# Reshaping a minibinder, swap by swap

Our target is an SDR family NAD(P)-dependent oxidoreductase from Pseudomonadota.

Target sequence: MNDTANKIIAAGRVAVITGAAKGLGAAMARRVAAEGMRLALFDNDEDALKAFASTLTVDHVVVVGDVSNASDLQRLRDEKR

Starting binder: METLKLIFGDREIYIEPGKDEDGDYYFKIRDEEGLHPQFEIYFESEEELEEVKEFLKEVIKEYLQ

The predicted pose of the binder on its target:
């Protein structure tokens, strides 16, 4: 199939977003979800992250961690799919 | 790959492209106030990078307005 108009912001692609539970991160997550992208969501506020994720209709994974912690960011990268 | 600087009133937002150790491309979004979300989308080419930049510009613009 030749789809030269294919967008990277498109169904079936995965977006990995840190700070995803609120603010700009949540706005970005909602916008990419509206395009049909799958999401890997990362935030240190577990309750807020899970509450936000429950509003999404696309496939997603939730990773709770701290962006200041390099191991947590590496775990997020390992969960990307 | 070039860092984009966006100015919204007195706020400066930077969209910094990068490449991770696995060879996947990503963007970091930074501002002058400190903490900022990081946004990673996995793509294979610089054409896809430009598409993501435009998408992020629009999302940030809408969010700050």
């Amino acid at each position: 199939m030749n789809d030269t108009a294919n967008k990277i912001i498109a169904a079936g692609r995965v977006a990995v977003i840190t700070g995803a539970a609120k603010g700009l991160g949540a706005a970005m997550a909602r916008r990419v979800a509206a395009e049909g992208m799958r999401l890997a969501l990362f935030d240190n506020d577990e309750d807020a992250l899970k509450a936000f994720a429950s509003t999404l209709t696309v496939d997603h994974v939730v990773v709770v961690g701290d962006v200041s912690n390099a191991s947590d960011l590496q775990r997020l990268r390992d969960e990307k799919r | 790959m070039e860092t984009l600087k966006l100015i919204f009133g007195d706020r400066e937002i930077y969209i910094e492209p990068g490449k991770d150790e696995d060879g996947d491309y990503y963007f970091k979004i930074r501002d002058e106030e400190g903490l900022h979300p990081q946004f990673e989308i996995y793509f294979e080419s610089e054409e896809e990078l430009e598409e993501v930049k435009e998408f992020l510009k629009e999302v940030i613009k809408e969010y700050l307005q």

Every structure here is computed, and every verdict on binding is a prediction from a modelled interface, not a measurement.

## 1. E40Q

Carrying E40Q, the binder is predicted to bind about as well as the starting design, our reference until a mutant beats it. Position 40 lies in the binder's fourth strand, where either residue rests against target V16 and shares a backbone hydrogen bond with it. That bond needs no side-chain charge, which may explain the tolerance. Binder D22 also gains a salt bridge to target R77.

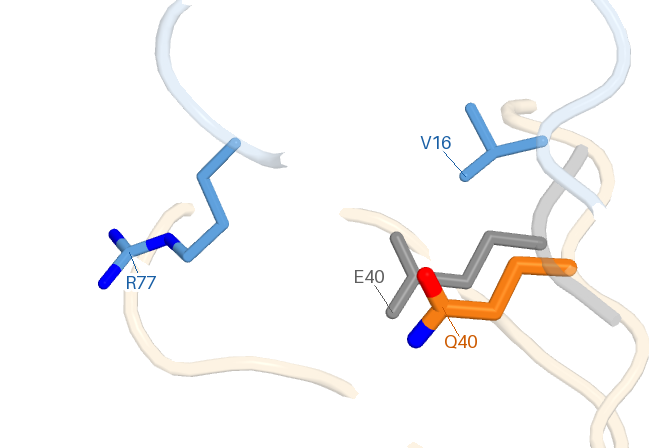
E40Q beside target V16 and R77, with the old side chain gray, the new one orange and target residues blue. Only one of the repeated predictions is pictured each time, with dashes for its possible hydrogen bonds; the text counts only contacts that most of the models share.

## 2. F39E/F43L

We change the binder with F39E/F43L, and predicted binding declines sharply. In the reference, strand residue F39 nestles against target I17, M28 and V32, while loop residue F43 touches target I8. The mutant cannot be placed reliably on the target. A charge among those oily side chains is a plausible cause, but we cannot separate the swaps.

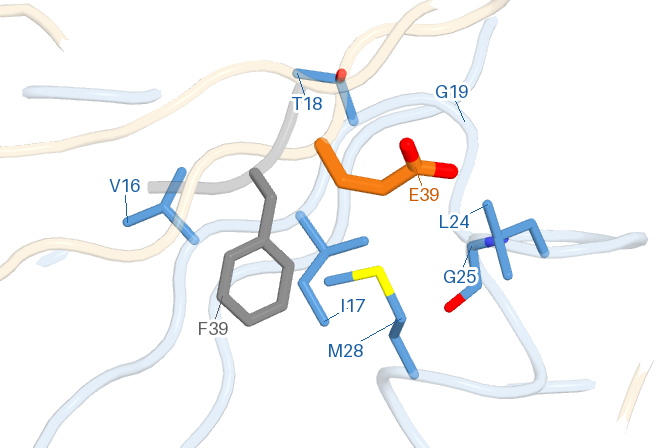
F39E with target V16, I17, T18, G19, L24, G25 and M28.

## 3. D20P

What D20P produces is essentially unaltered binding in the model. D20, in the binder's second strand, forms a salt bridge with target K80, whereas proline makes no lasting contact. The bridge appears dispensable, and we keep the reference.

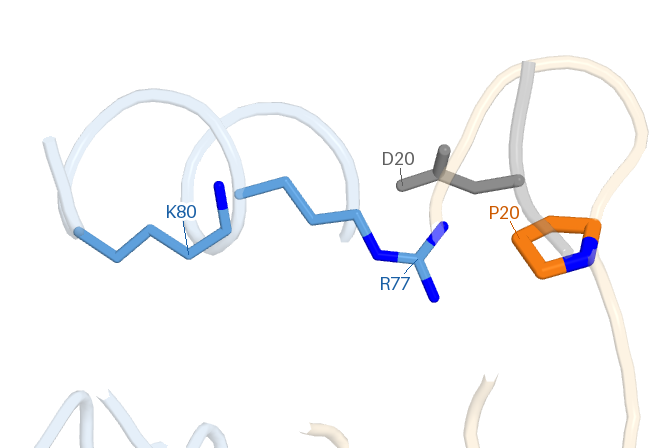
D20P with target R77 and K80.

## 4. I41N

With I41N, the binder is expected to match the reference. In the fourth strand, isoleucine touches target I8, A15 and M37. Asparagine keeps I8 and hydrogen-bonds to the backbone of target V14, so a polar contact may offset the lost hydrophobic ones.

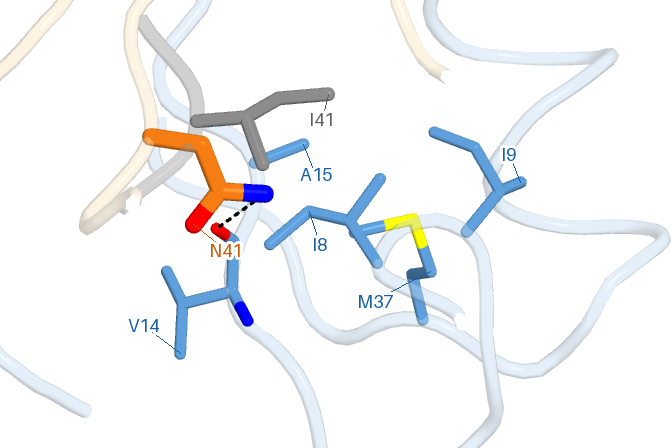
I41N with target I8, I9, V14, A15 and M37.

## 5. F43H/V59Y

Now we make F43H/V59Y, and the predicted outcome is a steep decline. The reference has F43 against target I8, and V59, in the binder's helix, against target M28 and R31. The mutant yields no trustworthy complex, so there are no new contacts to tell us which swap does the damage.

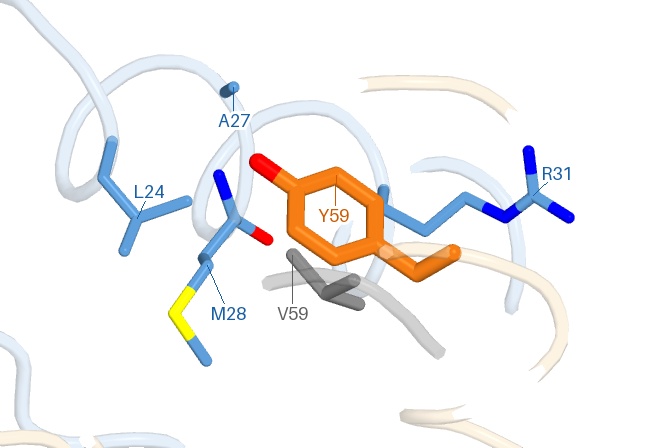
V59Y with target L24, A27, M28 and R31.

## 6. P37V/L49I

What P37V/L49I gives us is tighter predicted binding. In the fourth strand, valine keeps proline's contacts with target L24 and M28 and adds G25. Helix position 49 stays off the target with either residue. Meanwhile, target M28 gains binder I60 and loses binder F39. Valine suits a strand and may fit more snugly, although neither swap is tested alone. This is our new reference.

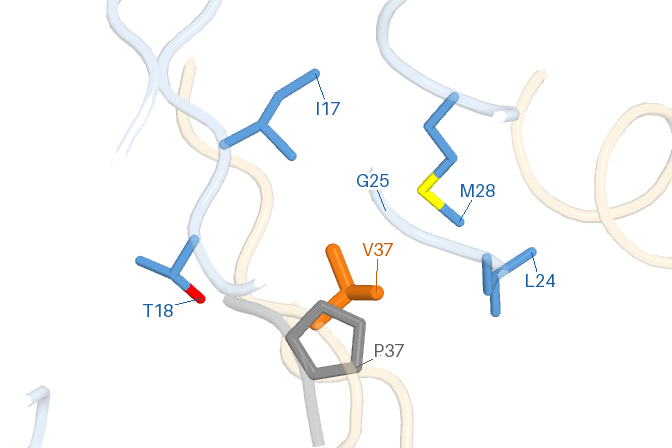
P37V with target I17, T18, L24, G25 and M28.

## 7. I29N/F39M

Carrying I29N/F39M, the binder is badly impaired in predicted binding. I29, in its third strand, touches target L24 and M28; asparagine retains only L24. At 39, methionine keeps target I17 and reaches M28, but gives up A15 and V32. One swap adds polarity to a hydrophobic patch and the other removes a rigid ring, and either could be costly.

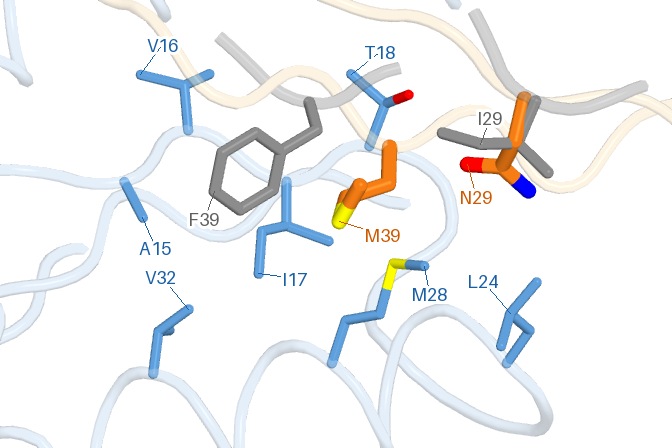
F39M and I29N with target A15, V16, I17, T18, L24, M28 and V32.

## 8. Y63F

The swap is Y63F, and the predicted outcome is no real change. Near the end of the binder's helix, both rings lie against target G23, L24 and A27. The hydroxyl seems to add little here, and the reference stands.

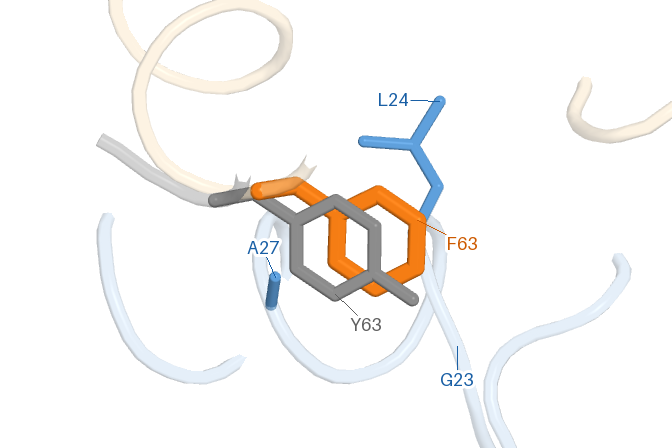
Y63F with target G23, L24 and A27.

## 9. E40Q/I41E

What E40Q/I41E produces is much the same computed binding. In this reference, binder E40 has a salt bridge to target K80; glutamine loses it but keeps the backbone bond to target V16. Glutamate at 41 preserves isoleucine's contacts with target I8 and M37 and pairs with target R13. Perhaps one bridge compensates for the other.

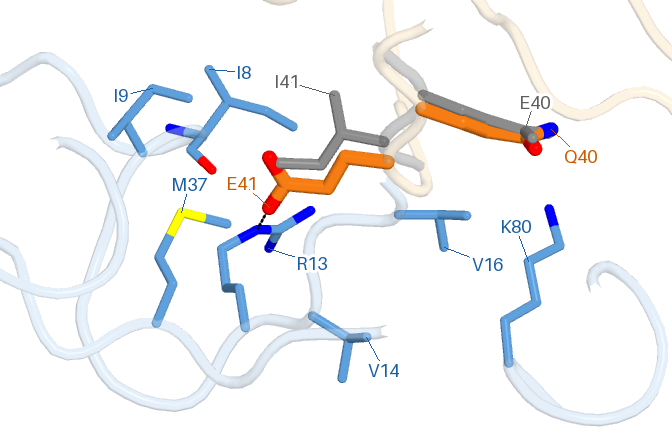
I41E and E40Q with target I8, I9, R13, V14, V16, M37 and K80.

## 10. V59E/I60L

With V59E/I60L in its helix, the binder is predicted to bind less well than the reference. Glutamate gains a salt bridge to target R31 but loses valine's contact with target A27. At 60, leucine keeps target L24 and lets go of M28. The new bridge apparently cannot pay for the poorer hydrophobic fit.

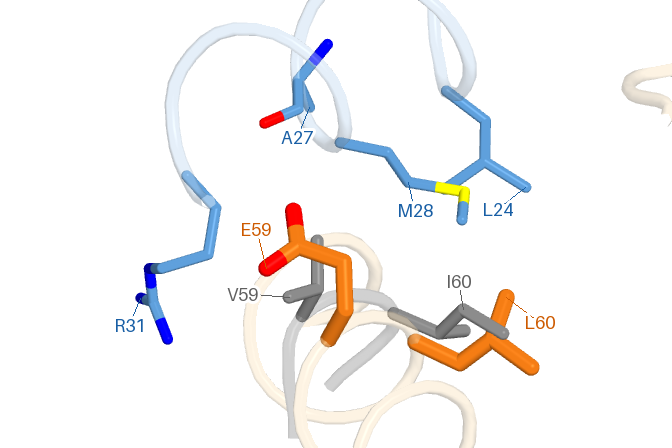
V59E and I60L with target L24, A27, M28 and R31.

## 11. F39V/F55E

We introduce F39V/F55E, and modelled binding declines. Valine at 39 touches target I17 and M28 but misses A15 and V32. In the binder's helix, F55 covers target I9, R31 and V32, while glutamate offers only a salt bridge to R31. Both rings have left target V32, and that loss of packing probably outweighs the charge pair.

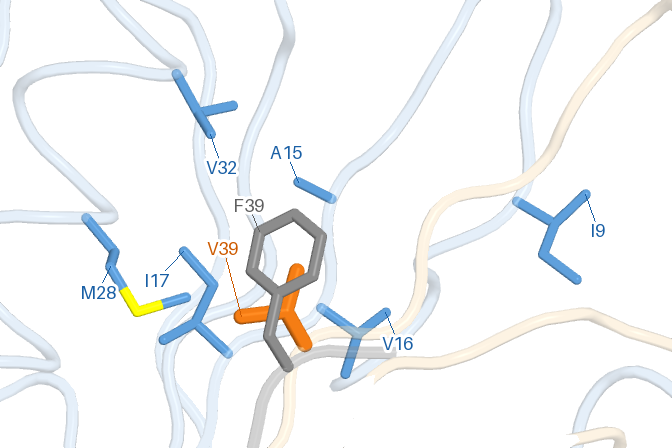
F39V with target I9, A15, V16, I17, M28 and V32.

## 12. V59T/I60M

What V59T/I60M produces is weaker predicted binding. Threonine keeps valine's contacts with target A27 and M28 but loses R31. Methionine at 60 keeps target L24 but loses M28. The helix seems to grip less well, though we cannot divide the blame.

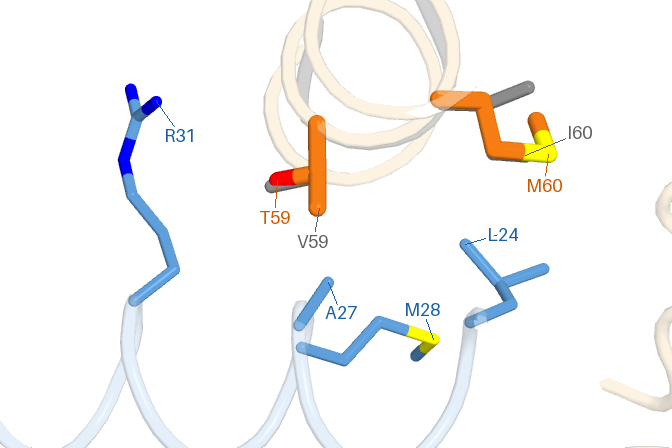
V59T and I60M with target L24, A27, M28 and R31.

## 13. F55L

Carrying F55L, the binder falls behind the reference in predicted binding. Leucine still meets target I9 and R31 but no longer reaches V32, and new contacts between binder Y42 and target K80 do not rescue it. This lone swap suggests that being hydrophobic is not enough at 55: the ring's size and shape count.

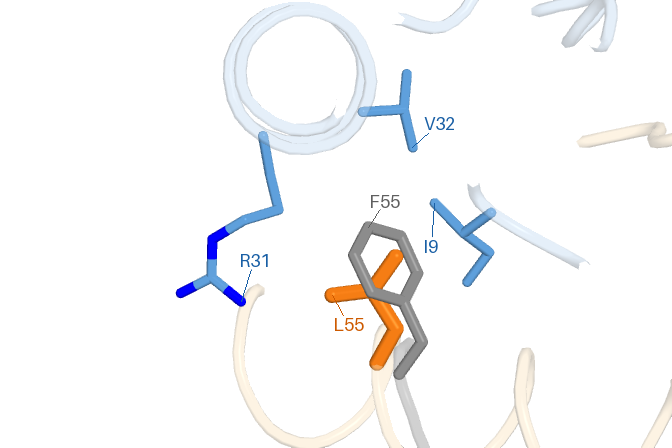
F55L with target I9, R31 and V32.

## 14. D20P/F39L

The change is D20P/F39L, and the predicted outcome is a decline. Proline removes the salt bridge that binder D20 now makes with target R77. Leucine at 39 keeps target I17 and trades A15 and V32 for M28, just as methionine and valine do. Since D20P alone is neutral in the starting design, suspicion falls on the lost ring.

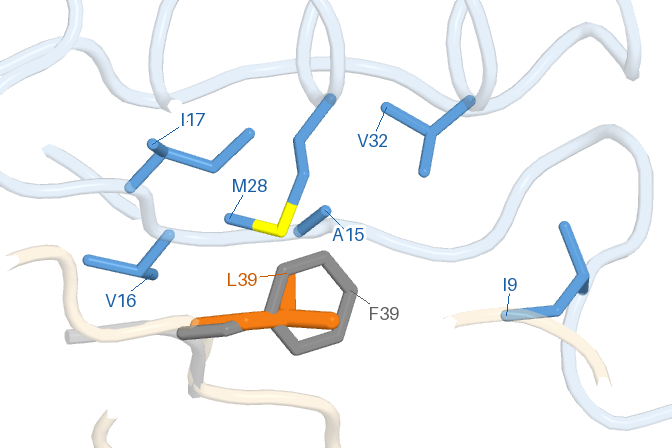
F39L with target I9, A15, V16, I17, M28 and V32.

## 15. Q38I/Y42E

What Q38I/Y42E brings is tighter binding in the model. At strand position 38, isoleucine keeps glutamine's packing and backbone hydrogen bonds with target T18. In the following loop, Y42 only grazes target I8 and R13, while glutamate hydrogen-bonds to R13 through its backbone. Isoleucine may steady the strand, and an acid may suit the nearby arginine, but their shares are unknown. We adopt this mutant as the reference.

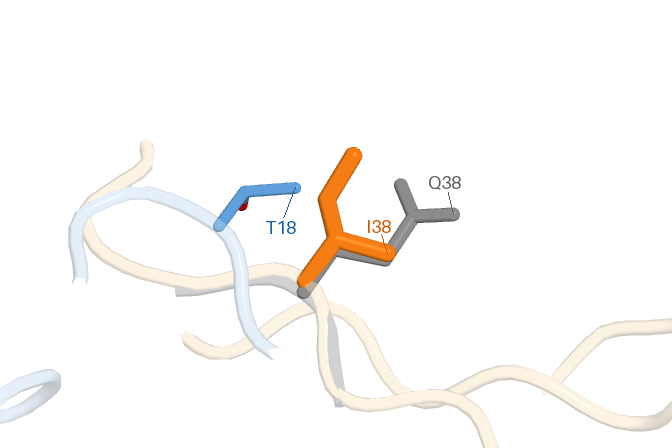
Q38I with target T18.

## 16. E40Q/I41V

With E40Q/I41V, the binder is expected to stay level with the reference. Glutamine again drops the bridge to target K80 and holds the backbone bond to target V16. The smaller valine keeps target I8 and exchanges M37 for A15. Both positions look forgiving, and the reference stays.

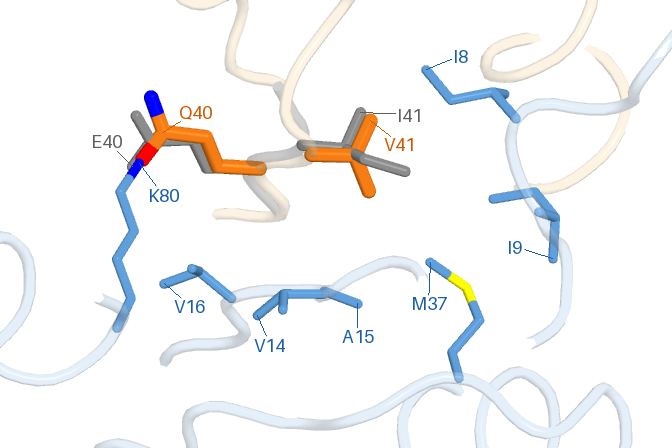
E40Q and I41V with target I8, I9, V14, A15, V16, M37 and K80.

## 17. E40Q/E51P/V59F

We make the swaps E40Q/E51P/V59F, and predicted binding improves. Q40 keeps its backbone bond to target V16 without the bridge to K80. In the helix, proline at 51 retains glutamate's contact with target I8 and adds T4. F59 covers target A27, M28 and R31, as valine does, and extends to L24.

E40Q is neutral on its own earlier, so broader packing by the helix is the likelier explanation. The poor prediction for F43H/V59Y therefore need not mean that 59 lacks room for a ring. All these swaps enter the reference.

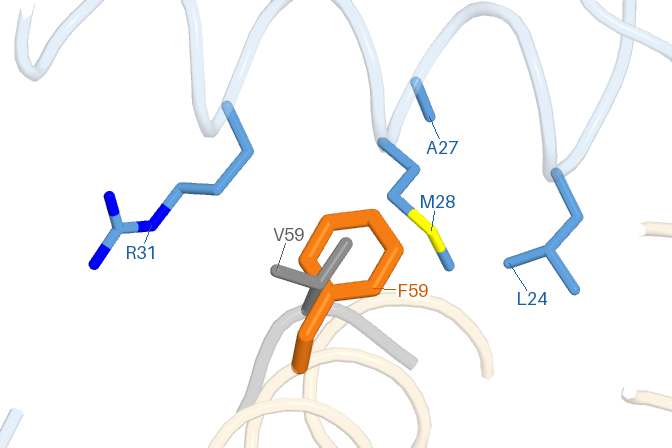
V59F with target L24, A27, M28 and R31.

## 18. P51K/F59A

What P51K/F59A produces is weaker computed binding. Lysine gives up proline's contacts with target T4 and I8 for a hydrogen bond to the backbone of target N6. Alanine leaves target L24 and A27 and only brushes M28 and R31. This supports the value of packing at these positions without telling us which matters more.

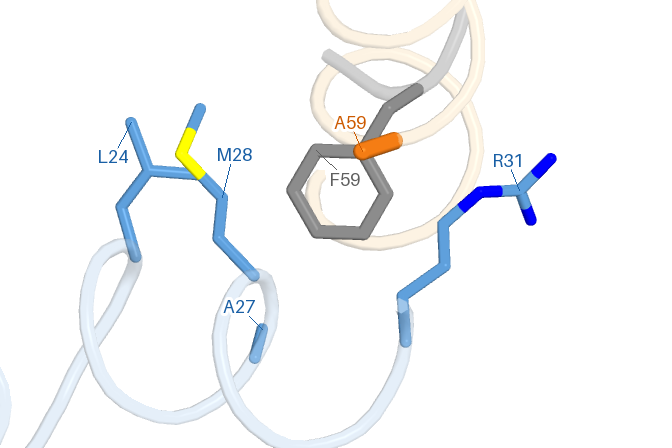
F59A with target L24, A27, M28 and R31.

## 19. F43L

Carrying F43L, the binder is improved in predicted binding and becomes the reference. In this loop, phenylalanine skims target R13, and leucine skims target I8. Nearby, binder I41 shifts from target A15 to M37, and binder E44 and E48 lose contact with target R13. These contacts do not explain the gain. Still, it points to F39E as the likelier problem in mutant 2, albeit in a different background.

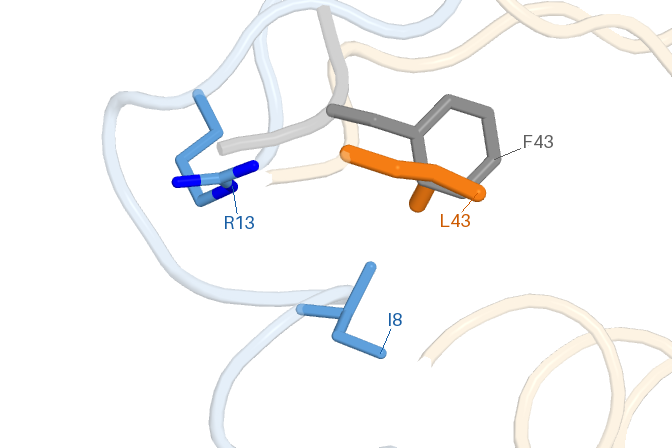
F43L with target I8 and R13.

## The best design

Mutant 19 is the best overall, carrying P37V/Q38I/E40Q/Y42E/F43L/L49I/E51P/V59F. Its interface is modelled with confidence, and its predicted binding is far better than that of the starting design.

Final binder: METLKLIFGDREIYIEPGKDEDGDYYFKIRDEEGLHVIFQIELESEEEIEPVKEFLKEFIKEYLQ

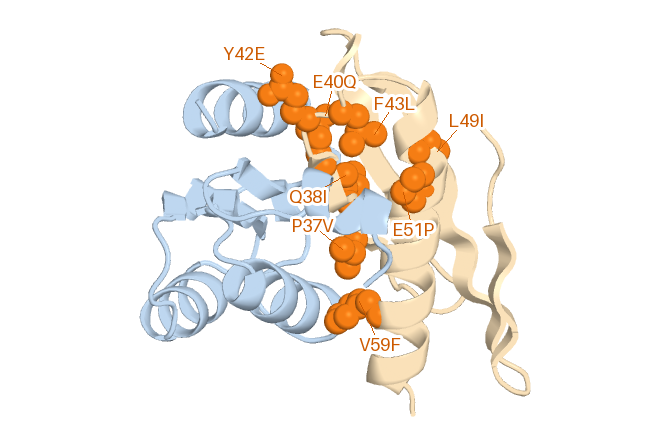
The whole final complex, with the target pale blue, the binder pale orange and side chains that differ from the start as orange spheres.

## What this target wants

The predictions favor a binder strand paired with the target's own, with backbone hydrogen bonds from binder 38 to target T18 and from binder 40 to target V16. Valine at 37 and isoleucine at 38 arrive in improved mutants, as does glutamate at 42, beside target R13. Position 40 accepts glutamate or glutamine, and 41 tolerates hydrophobic, polar and acidic side chains.

They also favor hydrophobic cover across the target's L24 to V32 helix. Binder F39 and F55 close around target V32, and every mutant replacing either fares worse, although only F55L is tested alone. Binder F59 spans target L24, A27, M28 and R31, and either tyrosine or phenylalanine serves at 63. Isoleucine is the safer choice at binder 29 and 60. Toward the target's N-terminus, the best design has proline at 51, against target T4, and leucine is preferred to phenylalanine at loop position 43.

What the predictions discourage is shrinking the rings at 39, 55 and 59, or putting polar groups in their place. Salt bridges to target R77 and K80 can come and go at little predicted cost, and mutants that trade hydrophobic packing for a bridge to target R31 come out behind.